# A nanobody interface on a radical SAM protein from the TACK group

A tryptophan ends the target's chain, at the tip of a short loop beside helices rich in arginine and leucine. That loop and those helices form the site considered here, on a radical SAM protein from the TACK group (the sequence may be a single domain of it). The binder is a nanobody. All structures and outcomes below are computed by a structural model and, however plausible, remain unverified by measurement.

Target sequence: MGTGERWSVGPDVVRLARKLALGCRLYFSGDALNSEGRKLFEEMARKLIYEHPELKGVVTRARRNPTLCNVLKVLERVLGEEAEKLVREGVEGPYAW

Starting nanobody: QVQLQESGGGLVQPGGSLRLSCAASGRISSDYFTSWFRQAPGKEREFVAVASWNLRNIFYADSVQGRFTVSRDDAKNTVYLQMNSLKPEDTAVYYCAIPDFDVSTGLYAYWGQGTQVTVSS

Predicted complex (target, then binder):
């Protein structure tokens, strides 16, 4: 499932993943990563694959086609359920609660 | 740890301009982005703008696009929101905020106290 993978992910990877998720309005143009988003994603992805080579497949798909959907699949492996919540907050802003 | 202070609000007529400042007392790393939010009385807080530290990526809410501009002064550790062509609907308390990516909840962990902008005849 990926839960064990989340708890074993290094703090730098987690930090970068959170930045990409919360900052989705900055890092995507239309449906795909923009130039700054690709830089951030690649920094995260390199560290992630070093720690978890088994994730190379999902990372490679996002590298080749960096839509929000494909990037979110990588982010979910790092952050679990937090990934979608952060992306929603990044798009809509913080709720009153 | 970062402390933020907004300033530059005030009373202005429709069509006028104001420049808000968001000064940081701690170090803002190039790893962070800064967001502006506003809250009118009786309304939920709403997103205004977000900008990467190097300003290569900036996103504005549709309601302010083309009228508001984010800029930054590295020497003063300050982010600015230039507000032009102001309308009564821009009346709100404006907040700047910075995320803390080391915590999973409340990611916009650092907020200023807010500065009041009033656009009125």
């Amino acid at each position: 499932m990926g839960t064990g993978e989340r708890w074993s992910v290094g703090p730098d990877v987690v930090r970068l993943a959170r930045k990409l998720a919360l900052g989705c309005r900055l890092y995507f143009s239309g449906d795909a990563l923009n130039s700054e988003g690709r830089k951030l994603f690649e920094e995260m992805a390199r560290k992630l694959i070093y720690e978890h080579p088994e994730l190379k497949g999902v990372v490679t798909r996002a590298r080749r086609n960096p839509t929000l959907c494909n990037v979110l699949k990588v982010l979910e492996r790092v952050l679990g359920e937090e990934a979608e919540k952060l992306v929603r907050e990044g798009v809509e802003g913080p709720y009153a609660w | 740890q970062v402390q933020l202070q907004e300033s530059g609000g005030g009373l202005v007529q429709p069509g006028g301009s104001l420049r808000l400042s968001c000064a940081a007392s701690g170090r803002i790393s190039s790893d962070y982005f800064t967001s502006w939010f506003r809250q009118a009385p009786g309304k939920e807080r709403e997103f205004v703008a977000v900008a990467s530290w190097n300003l290569r990526n900036i996103f504005y809410a549709d309601s302010v696009q083309g009228r508001f501009t984010v800029s930054r002064d590295d020497a003063k550790n300050t982010v600015y929101l230039q507000m032009n062509s102001l309308k009564p609907e821009d009346t709100a308390v404006y907040y700047c905020a910075i995320p803390d990516f080391d915590v999973s909840t409340g990611l916009y962990a650092y907020w200023g106290q807010g500065t009041q902008v009033t656009v009125s005849s």

Residues are numbered sequentially along each chain, not by an antibody scheme, and every substitution is in the binder. At the start, the binder's CDR1 and CDR3 meet the target helix running from Arg15 to Leu26, CDR2 covers the far end of that helix, and the framework touches target Arg25 and Pro94. Each round is built on, and compared with, the best design so far, called the current lead.

## The helix face and its flanks

The first round, Val50Ile, gives an interface likely equal to that of the current lead, the starting design. Valine and isoleucine at this CDR2 position both pack against target Leu26. The extra carbon seems to be accommodated without benefit, and the substitution is not kept.

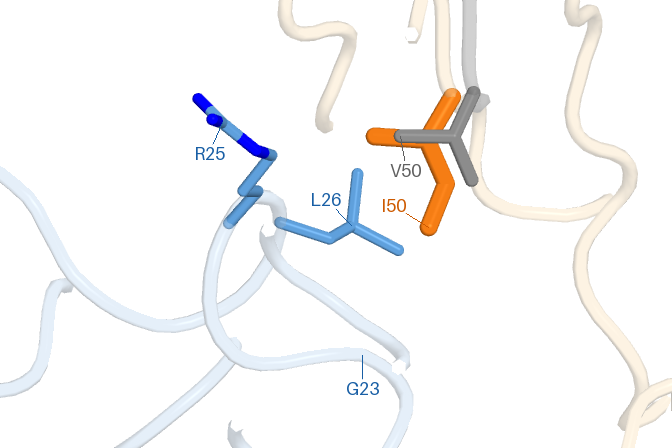
Val50Ile near target Gly23, Arg25 and Leu26, with the old side chain gray, the new one orange and the target's residues blue. Each close-up shows one of several predicted models, with close polar atoms joined by dashes; only those that persist from model to model count as bonds in the text.

Under Tyr32Arg, Phe33Tyr and Asn57Tyr, the interface is predicted to become far weaker. In the lead, binder Tyr32 only grazes target Arg15, but Phe33 lies against target Leu22, Gly23 and Leu26, and Asn57 hydrogen-bonds to the Leu26 backbone. The variant cannot be placed reliably. A hydroxyl on a greasy patch or a lost hydrogen bond could be responsible, but the three effects are inseparable.

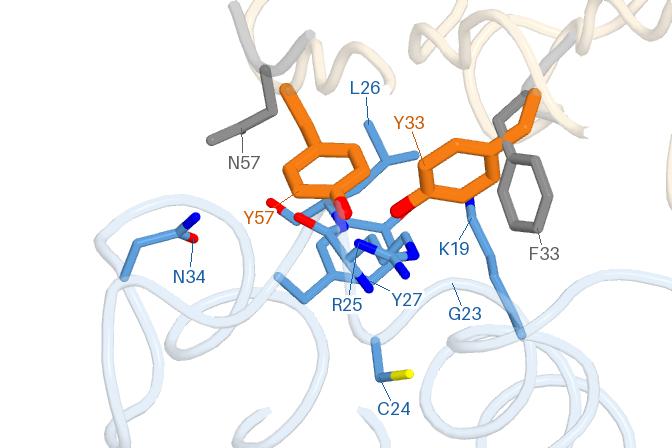
Phe33Tyr and Asn57Tyr, laid onto the earlier pose, near target Lys19, Gly23, Leu26 and Tyr27.

For Asn54Thr, Val103Tyr and Leu107Thr, the binding prediction is essentially no change. Position 54 loses a faint contact with target Glu36, while binder Tyr103 gains a backbone hydrogen bond to target Arg18. Binder Thr107 trades leucine's packing on target Leu22 and Leu86 for a hydrogen bond to Glu89. Polar gains may offset the lost hydrophobic contact, and the lead stands.

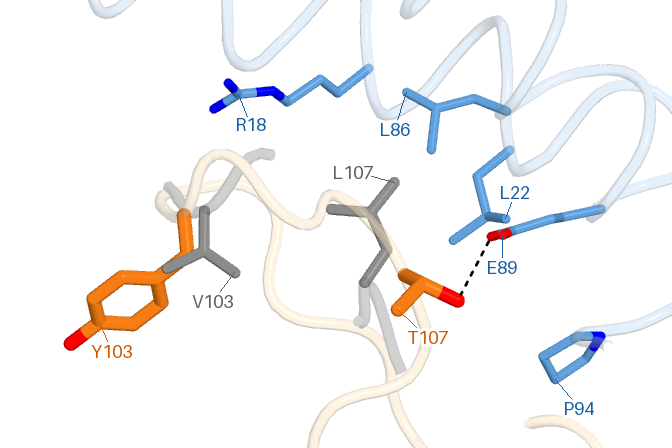
Leu107Thr and Val103Tyr with target Arg18, Leu22, Leu86 and Glu89.

Next the binder is changed by Phe101Glu, and predicted binding is impaired. This CDR3 phenylalanine rests among target Arg15, Arg18, Lys19 and Leu22, with a backbone hydrogen bond to Arg18. Glutamate might seem suited to such basic neighbours, yet it yields no dependable pose. Arginine and lysine have long hydrocarbon stems, and these probably make the spot more hydrophobic than its charge suggests.

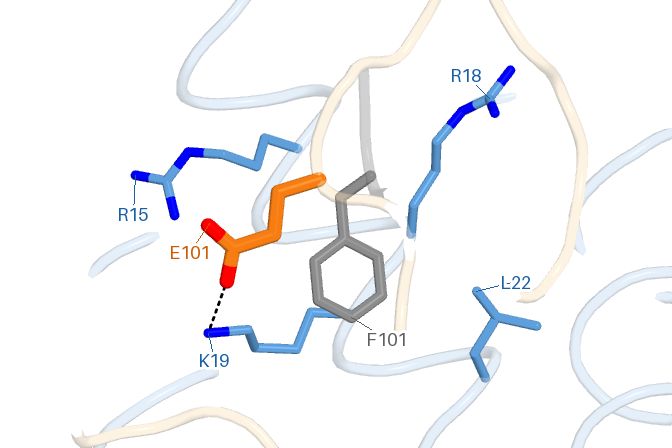
Phe101Glu among target Arg15, Arg18, Lys19 and Leu22.

Asp102Glu leaves the modelled complex about as stable as before and is not adopted. The binder's aspartate forms a salt bridge with target Arg15, whereas the longer glutamate merely brushes Arg15 and Arg18. That bridge therefore appears to contribute little, as is common for ion pairs exposed to water.

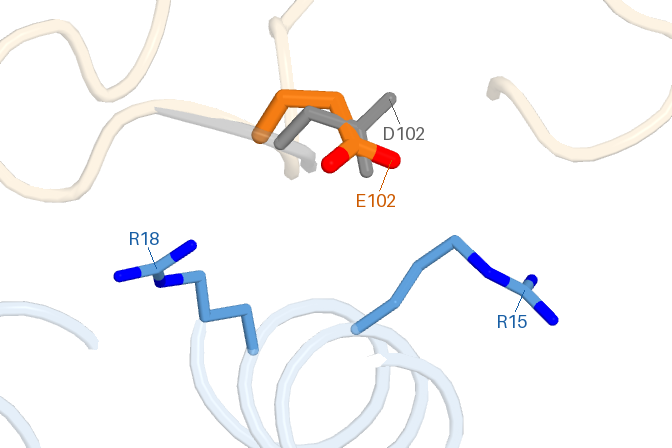
Asp102Glu beside target Arg15 and Arg18.

With Arg56Ala, the interface is likely on a par with that of the current lead. Both side chains make only marginal contact from CDR2 to target Glu36. Although the charges are complementary, the arginine forms no salt bridge, which may be why it is dispensable. The lead is unchanged.

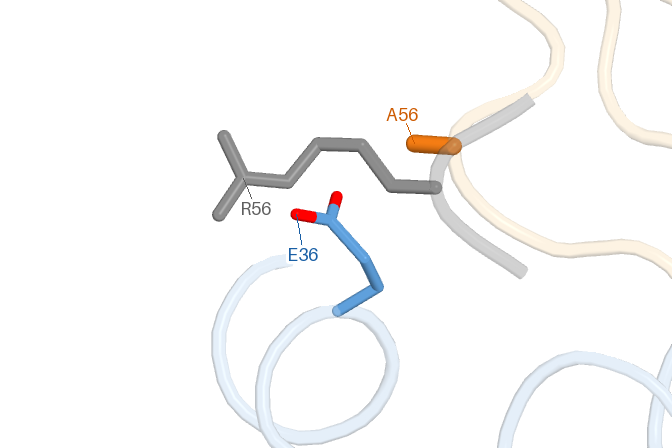
Arg56Ala near target Glu36.

Under Asn54His, Phe101Gln and Asp102Thr, the interface is expected to weaken greatly. The lead's light touch on target Glu36, its ring packing along the helix and its salt bridge to target Arg15 give way to an uncertain pose. Given the glutamate result, a polar residue at binder position 101 is the natural suspect, though it is not isolated here.

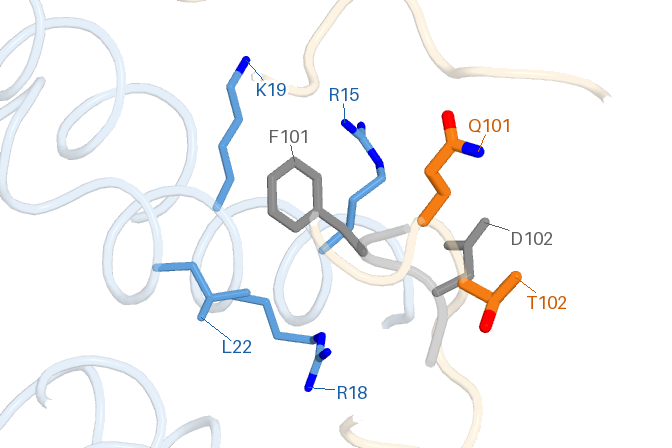
Phe101Gln and Asp102Thr with target Arg15, Arg18, Lys19 and Leu22.

The binding prediction for Phe101Leu is no appreciable change. Leucine still packs on target Arg15, Arg18 and Lys19 but no longer on Leu22, and the pose shifts. Binder Asp100 takes over the backbone hydrogen bond to Arg18 and binder Val103 reaches target Val14, while the Asn57 hydrogen bond, the Asp102 salt bridge and Tyr108's packing on target Leu22 disappear. A nonpolar side chain apparently serves without being aromatic, but phenylalanine stays.

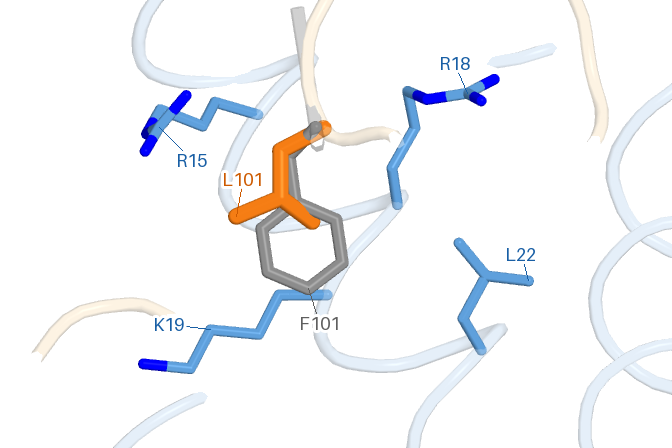
Phe101Leu against target Arg15, Arg18, Lys19 and Leu22.

## CDR2 and the CDR3 loop

Val50Tyr, Asn54Lys and Asn57Arg are introduced together, and what follows for predicted binding is severe impairment. Binder Val50 and Asn57 both contact target Leu26 in the lead, with Asn54 at the fringe near target Glu36. No trustworthy pose emerges for the variant. Larger side chains may crowd Leu26, outweighing any attraction of the new positive charges to Glu36.

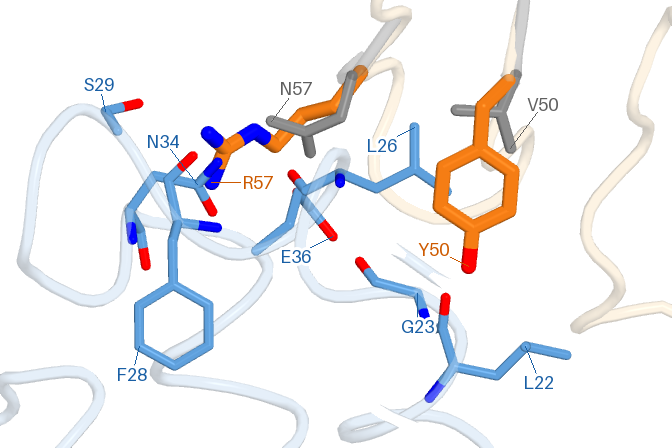
Asn57Arg and Val50Tyr, laid onto the earlier pose, near target Leu22, Gly23, Leu26 and Glu36.

Asn54Pro stabilizes the modelled complex, and this variant becomes the current lead. The contacts do not explain the gain: asparagine scarcely reaches target Glu36, and proline has no persistent partner on the target. Proline restricts the backbone and may hold CDR2 in a useful shape, an inference consistent with threonine bringing no net gain in an earlier combination.

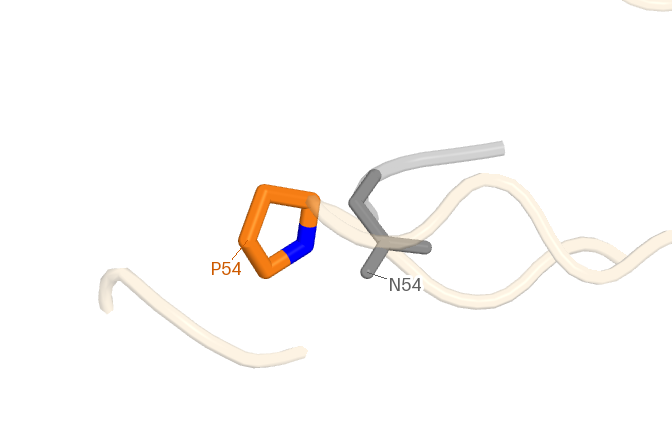
Asn54Pro, with the old binder laid onto the new pose and no target residue close enough to draw.

With Asp102Ser, Ser104Asn and Gly106Ser, the interface is likely worse than that of the current lead. Position 102 loses its salt bridge to target Arg15, while 104 and 106 remain at the margins, near target Arg18 and Glu82 and near target Lys85 and Leu86, respectively. Since Asp102Glu loses the same bridge harmlessly, the cause may instead be the missing negative charge or a CDR3 that needs glycine's flexibility.

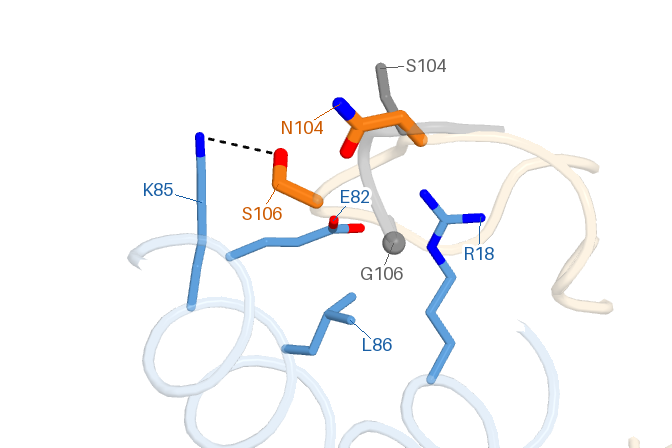
Gly106Ser and Ser104Asn near target Arg18, Glu82, Lys85 and Leu86.

## The seat between the basic side chains

Under Phe101Lys, the interface is predicted to become much weaker. The ring's packing is removed, and the model finds no convincing placement for the binder. Lysine would bring a positive charge among target Arg15, Arg18 and Lys19, plausibly adding repulsion to the loss of nonpolar surface.

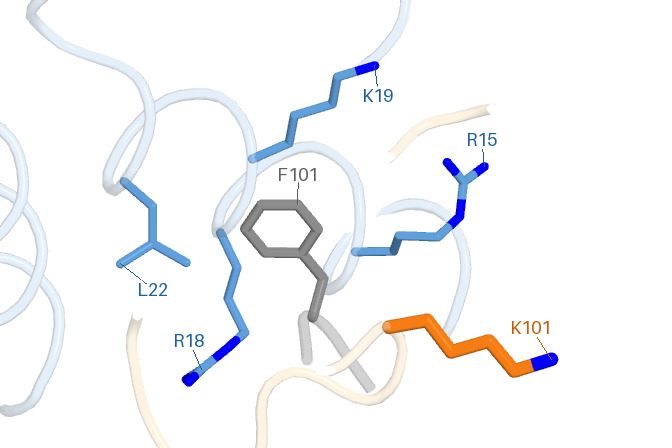
Phe101Lys amid target Arg15, Arg18, Lys19 and Leu22.

For Phe101Trp, the binding prediction is a loss. Tryptophan retains phenylalanine's packing on target Arg15, Arg18, Lys19 and Leu22, as well as the backbone hydrogen bond, so the contacts offer no explanation. The larger indole may simply fit less comfortably.

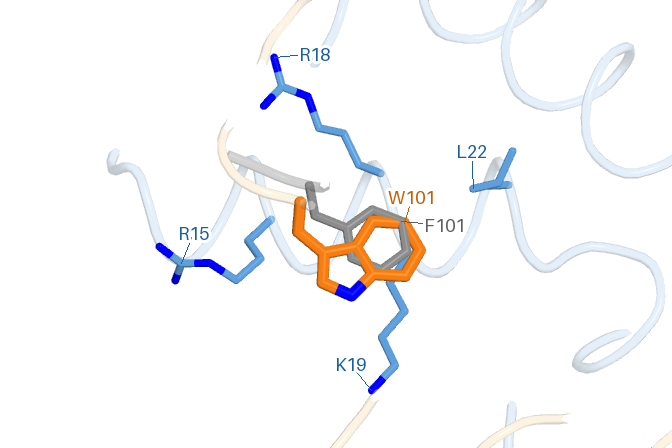
Phe101Trp against target Arg15, Arg18, Lys19 and Leu22.

The binder is then changed by Phe101His, with impairment as the predicted result. Histidine keeps only a glancing contact with target Arg15, and binder Tyr108 leaves target Leu22. New contacts from framework Phe37 and Arg45 to target Glu92 do not compensate. A ring alone seems insufficient at this position if it is small and polar.

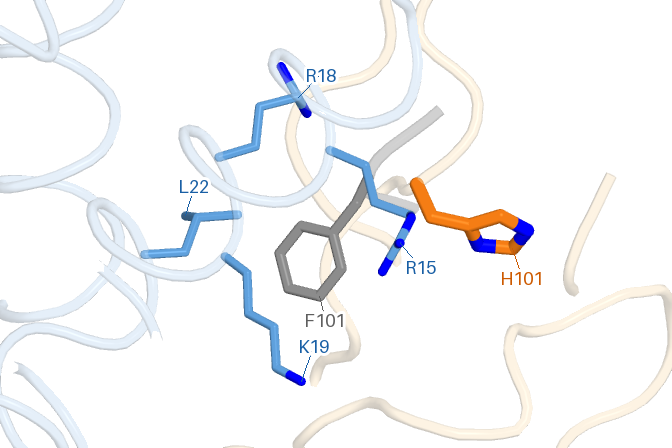
Phe101His with target Arg15, Arg18, Lys19 and Leu22.

Together, Leu55Ile, Phe101Leu and Ser104Ala leave the computed stability of the complex about the same, and none is retained. Binder Leu101 again packs on target Arg15, Arg18 and Lys19, this time keeping the backbone hydrogen bond. Binder Ile55 comes just within reach of target Glu36, and Ala104 stays as peripheral as the serine. The result supports a preference at 101 for a nonpolar side chain of moderate size.

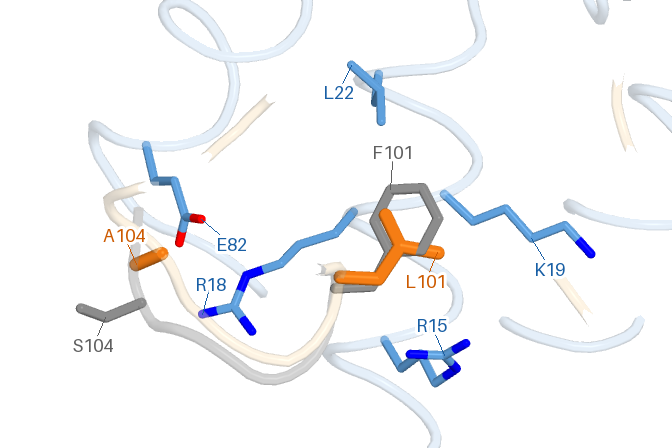
Phe101Leu and Ser104Ala near target Arg15, Arg18, Lys19, Leu22 and Glu82.

## From the end of the helix to the terminal loop

Asn57Asp gives an interface that is likely poorer than the current lead's. Aspartate still packs on target Leu26, but it lacks the amide that can donate a hydrogen bond to the backbone there, and it places a negative charge near target Glu36. Both changes probably count against it. Binder Arg45 also loses contact with target Trp97.

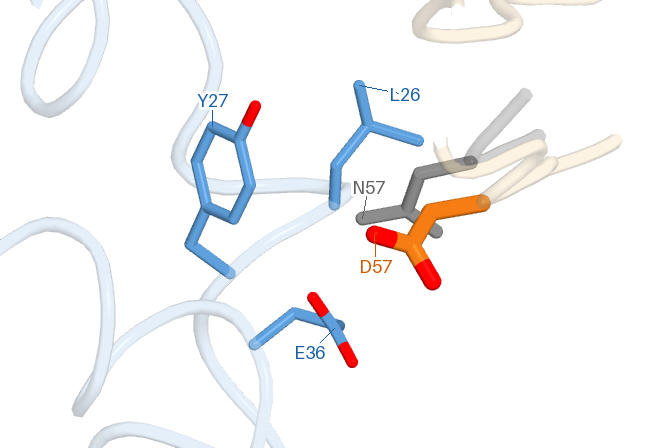
Asn57Asp beside target Leu26, Tyr27 and Glu36.

Under Val50Trp, Thr105Asn and Gly106His, the interface is expected to become far weaker. In the lead, binder Val50 packs on target Leu26, while Thr105 and Gly106 skim target Glu82 and Leu86. The variant has no well-defined pose. As in the tyrosine combination, bulk at position 50 may be at fault, although replacing Gly106 is also a candidate.

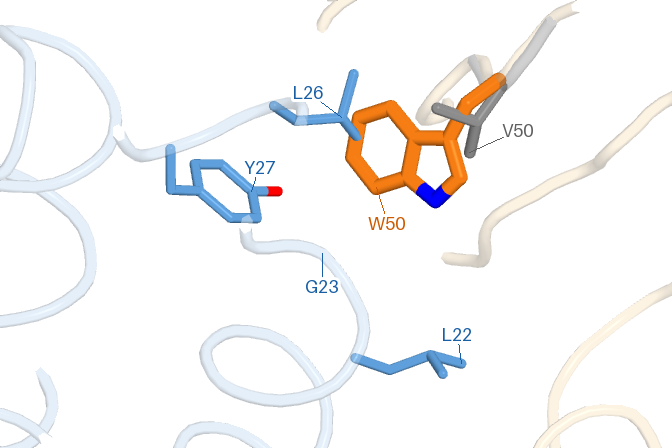
Val50Trp, laid onto the earlier pose, near target Leu22, Gly23, Leu26 and Tyr27.

The binding prediction for Asp31Glu, Val50Ile and Tyr108Arg is a gain, and all three enter the current lead. Binder Glu31 preserves the salt bridge to target Lys19, and Ile50 still packs on target Leu26. Position 108 exchanges target Leu22 for Ala96 in the terminal loop. Target Tyr95 now packs against binder Ser35 and Phe37 and hydrogen-bonds to the serine, while binder Phe101 and Val103 lose backbone hydrogen bonds to target Arg18 and binder Leu107 leaves target Glu89. Closer engagement of the loop may explain the improvement, but no single substitution can be credited, and Val50Ile alone was neutral earlier.

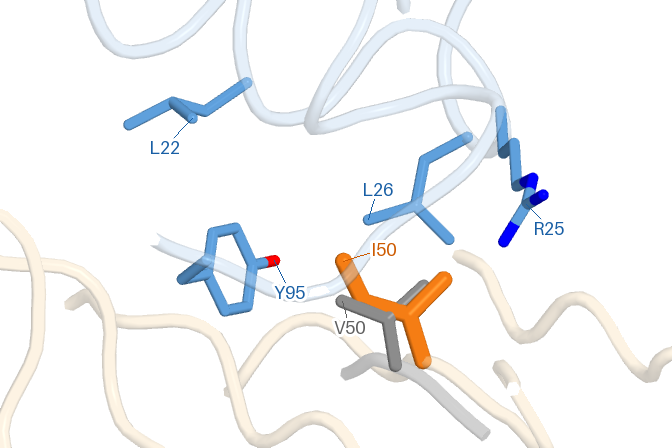
Val50Ile with target Leu22, Arg25, Leu26 and Tyr95.

The binder is changed by Pro99Ile, and predicted binding is enhanced, so this too is carried forward. Proline at the base of CDR3 touches only target Tyr95, whereas isoleucine packs on Leu22, Tyr95 and Trp97, apparently joining helix and loop in one hydrophobic cluster. Binder Glu31 adds a salt bridge to target Arg15, and Val103 and Leu107 gain packing on target Arg15 and Arg18, respectively. Contacts are lost from binder Arg56 and Asn57 to target Glu36, and from binder Ala109 to target Tyr95.

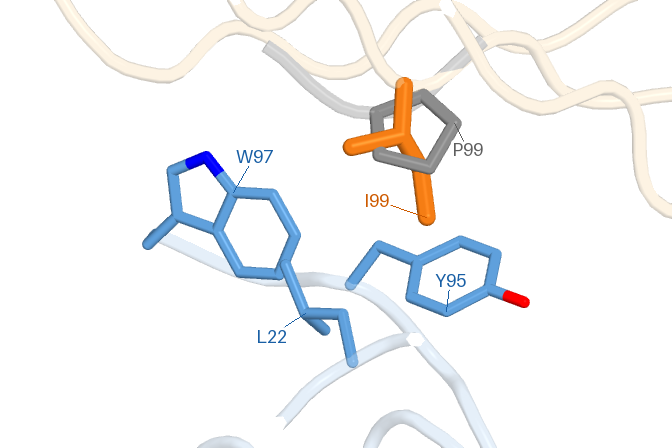
Pro99Ile among target Leu22, Tyr95 and Trp97.

## What the target asks of a binder

The best design overall carries Asp31Glu, Val50Ile, Asn54Pro, Pro99Ile and Tyr108Arg. Its interface is modelled with confidence, and it is predicted to bind far better than the starting nanobody.

Final nanobody: QVQLQESGGGLVQPGGSLRLSCAASGRISSEYFTSWFRQAPGKEREFVAIASWPLRNIFYADSVQGRFTVSRDDAKNTVYLQMNSLKPEDTAVYYCAIIDFDVSTGLRAYWGQGTQVTVSS

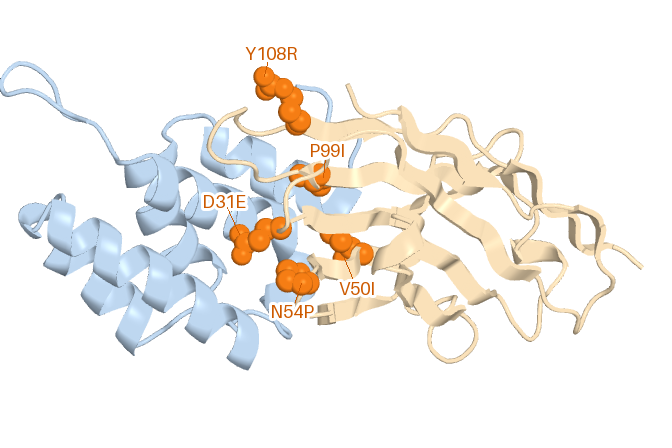
The whole final complex, with the target pale blue, the binder pale orange and the side chains that differ from the start as orange spheres.

The predictions favor hydrophobic coverage of both the helix and the terminal loop. On the helix, binder Phe33 covers target Leu22, Gly23 and Leu26, a compact aliphatic residue at 50 meets Leu26, and Phe47 and Phe59 flank target Arg25. Position 101 is best served by phenylalanine or leucine, lying on the stems of the target's basic residues. Toward the loop, binder Ile99 and Leu107 link target Leu22 to Trp97, while binder Ser35, Phe37 and Trp111 surround target Tyr95.

The favored polar contacts are specific: an acidic residue at binder position 31 for target Arg15 and Lys19, and a neutral amide at 57 for the backbone of target Leu26. Proline at 54 appears to help indirectly. The predictions argue against charged, polar or oversized residues at 101 and a negative charge at 57. With less certainty, because they appear only in combinations, they also discourage large aromatics at 50, bulky replacements at 57 and the loss of Gly106.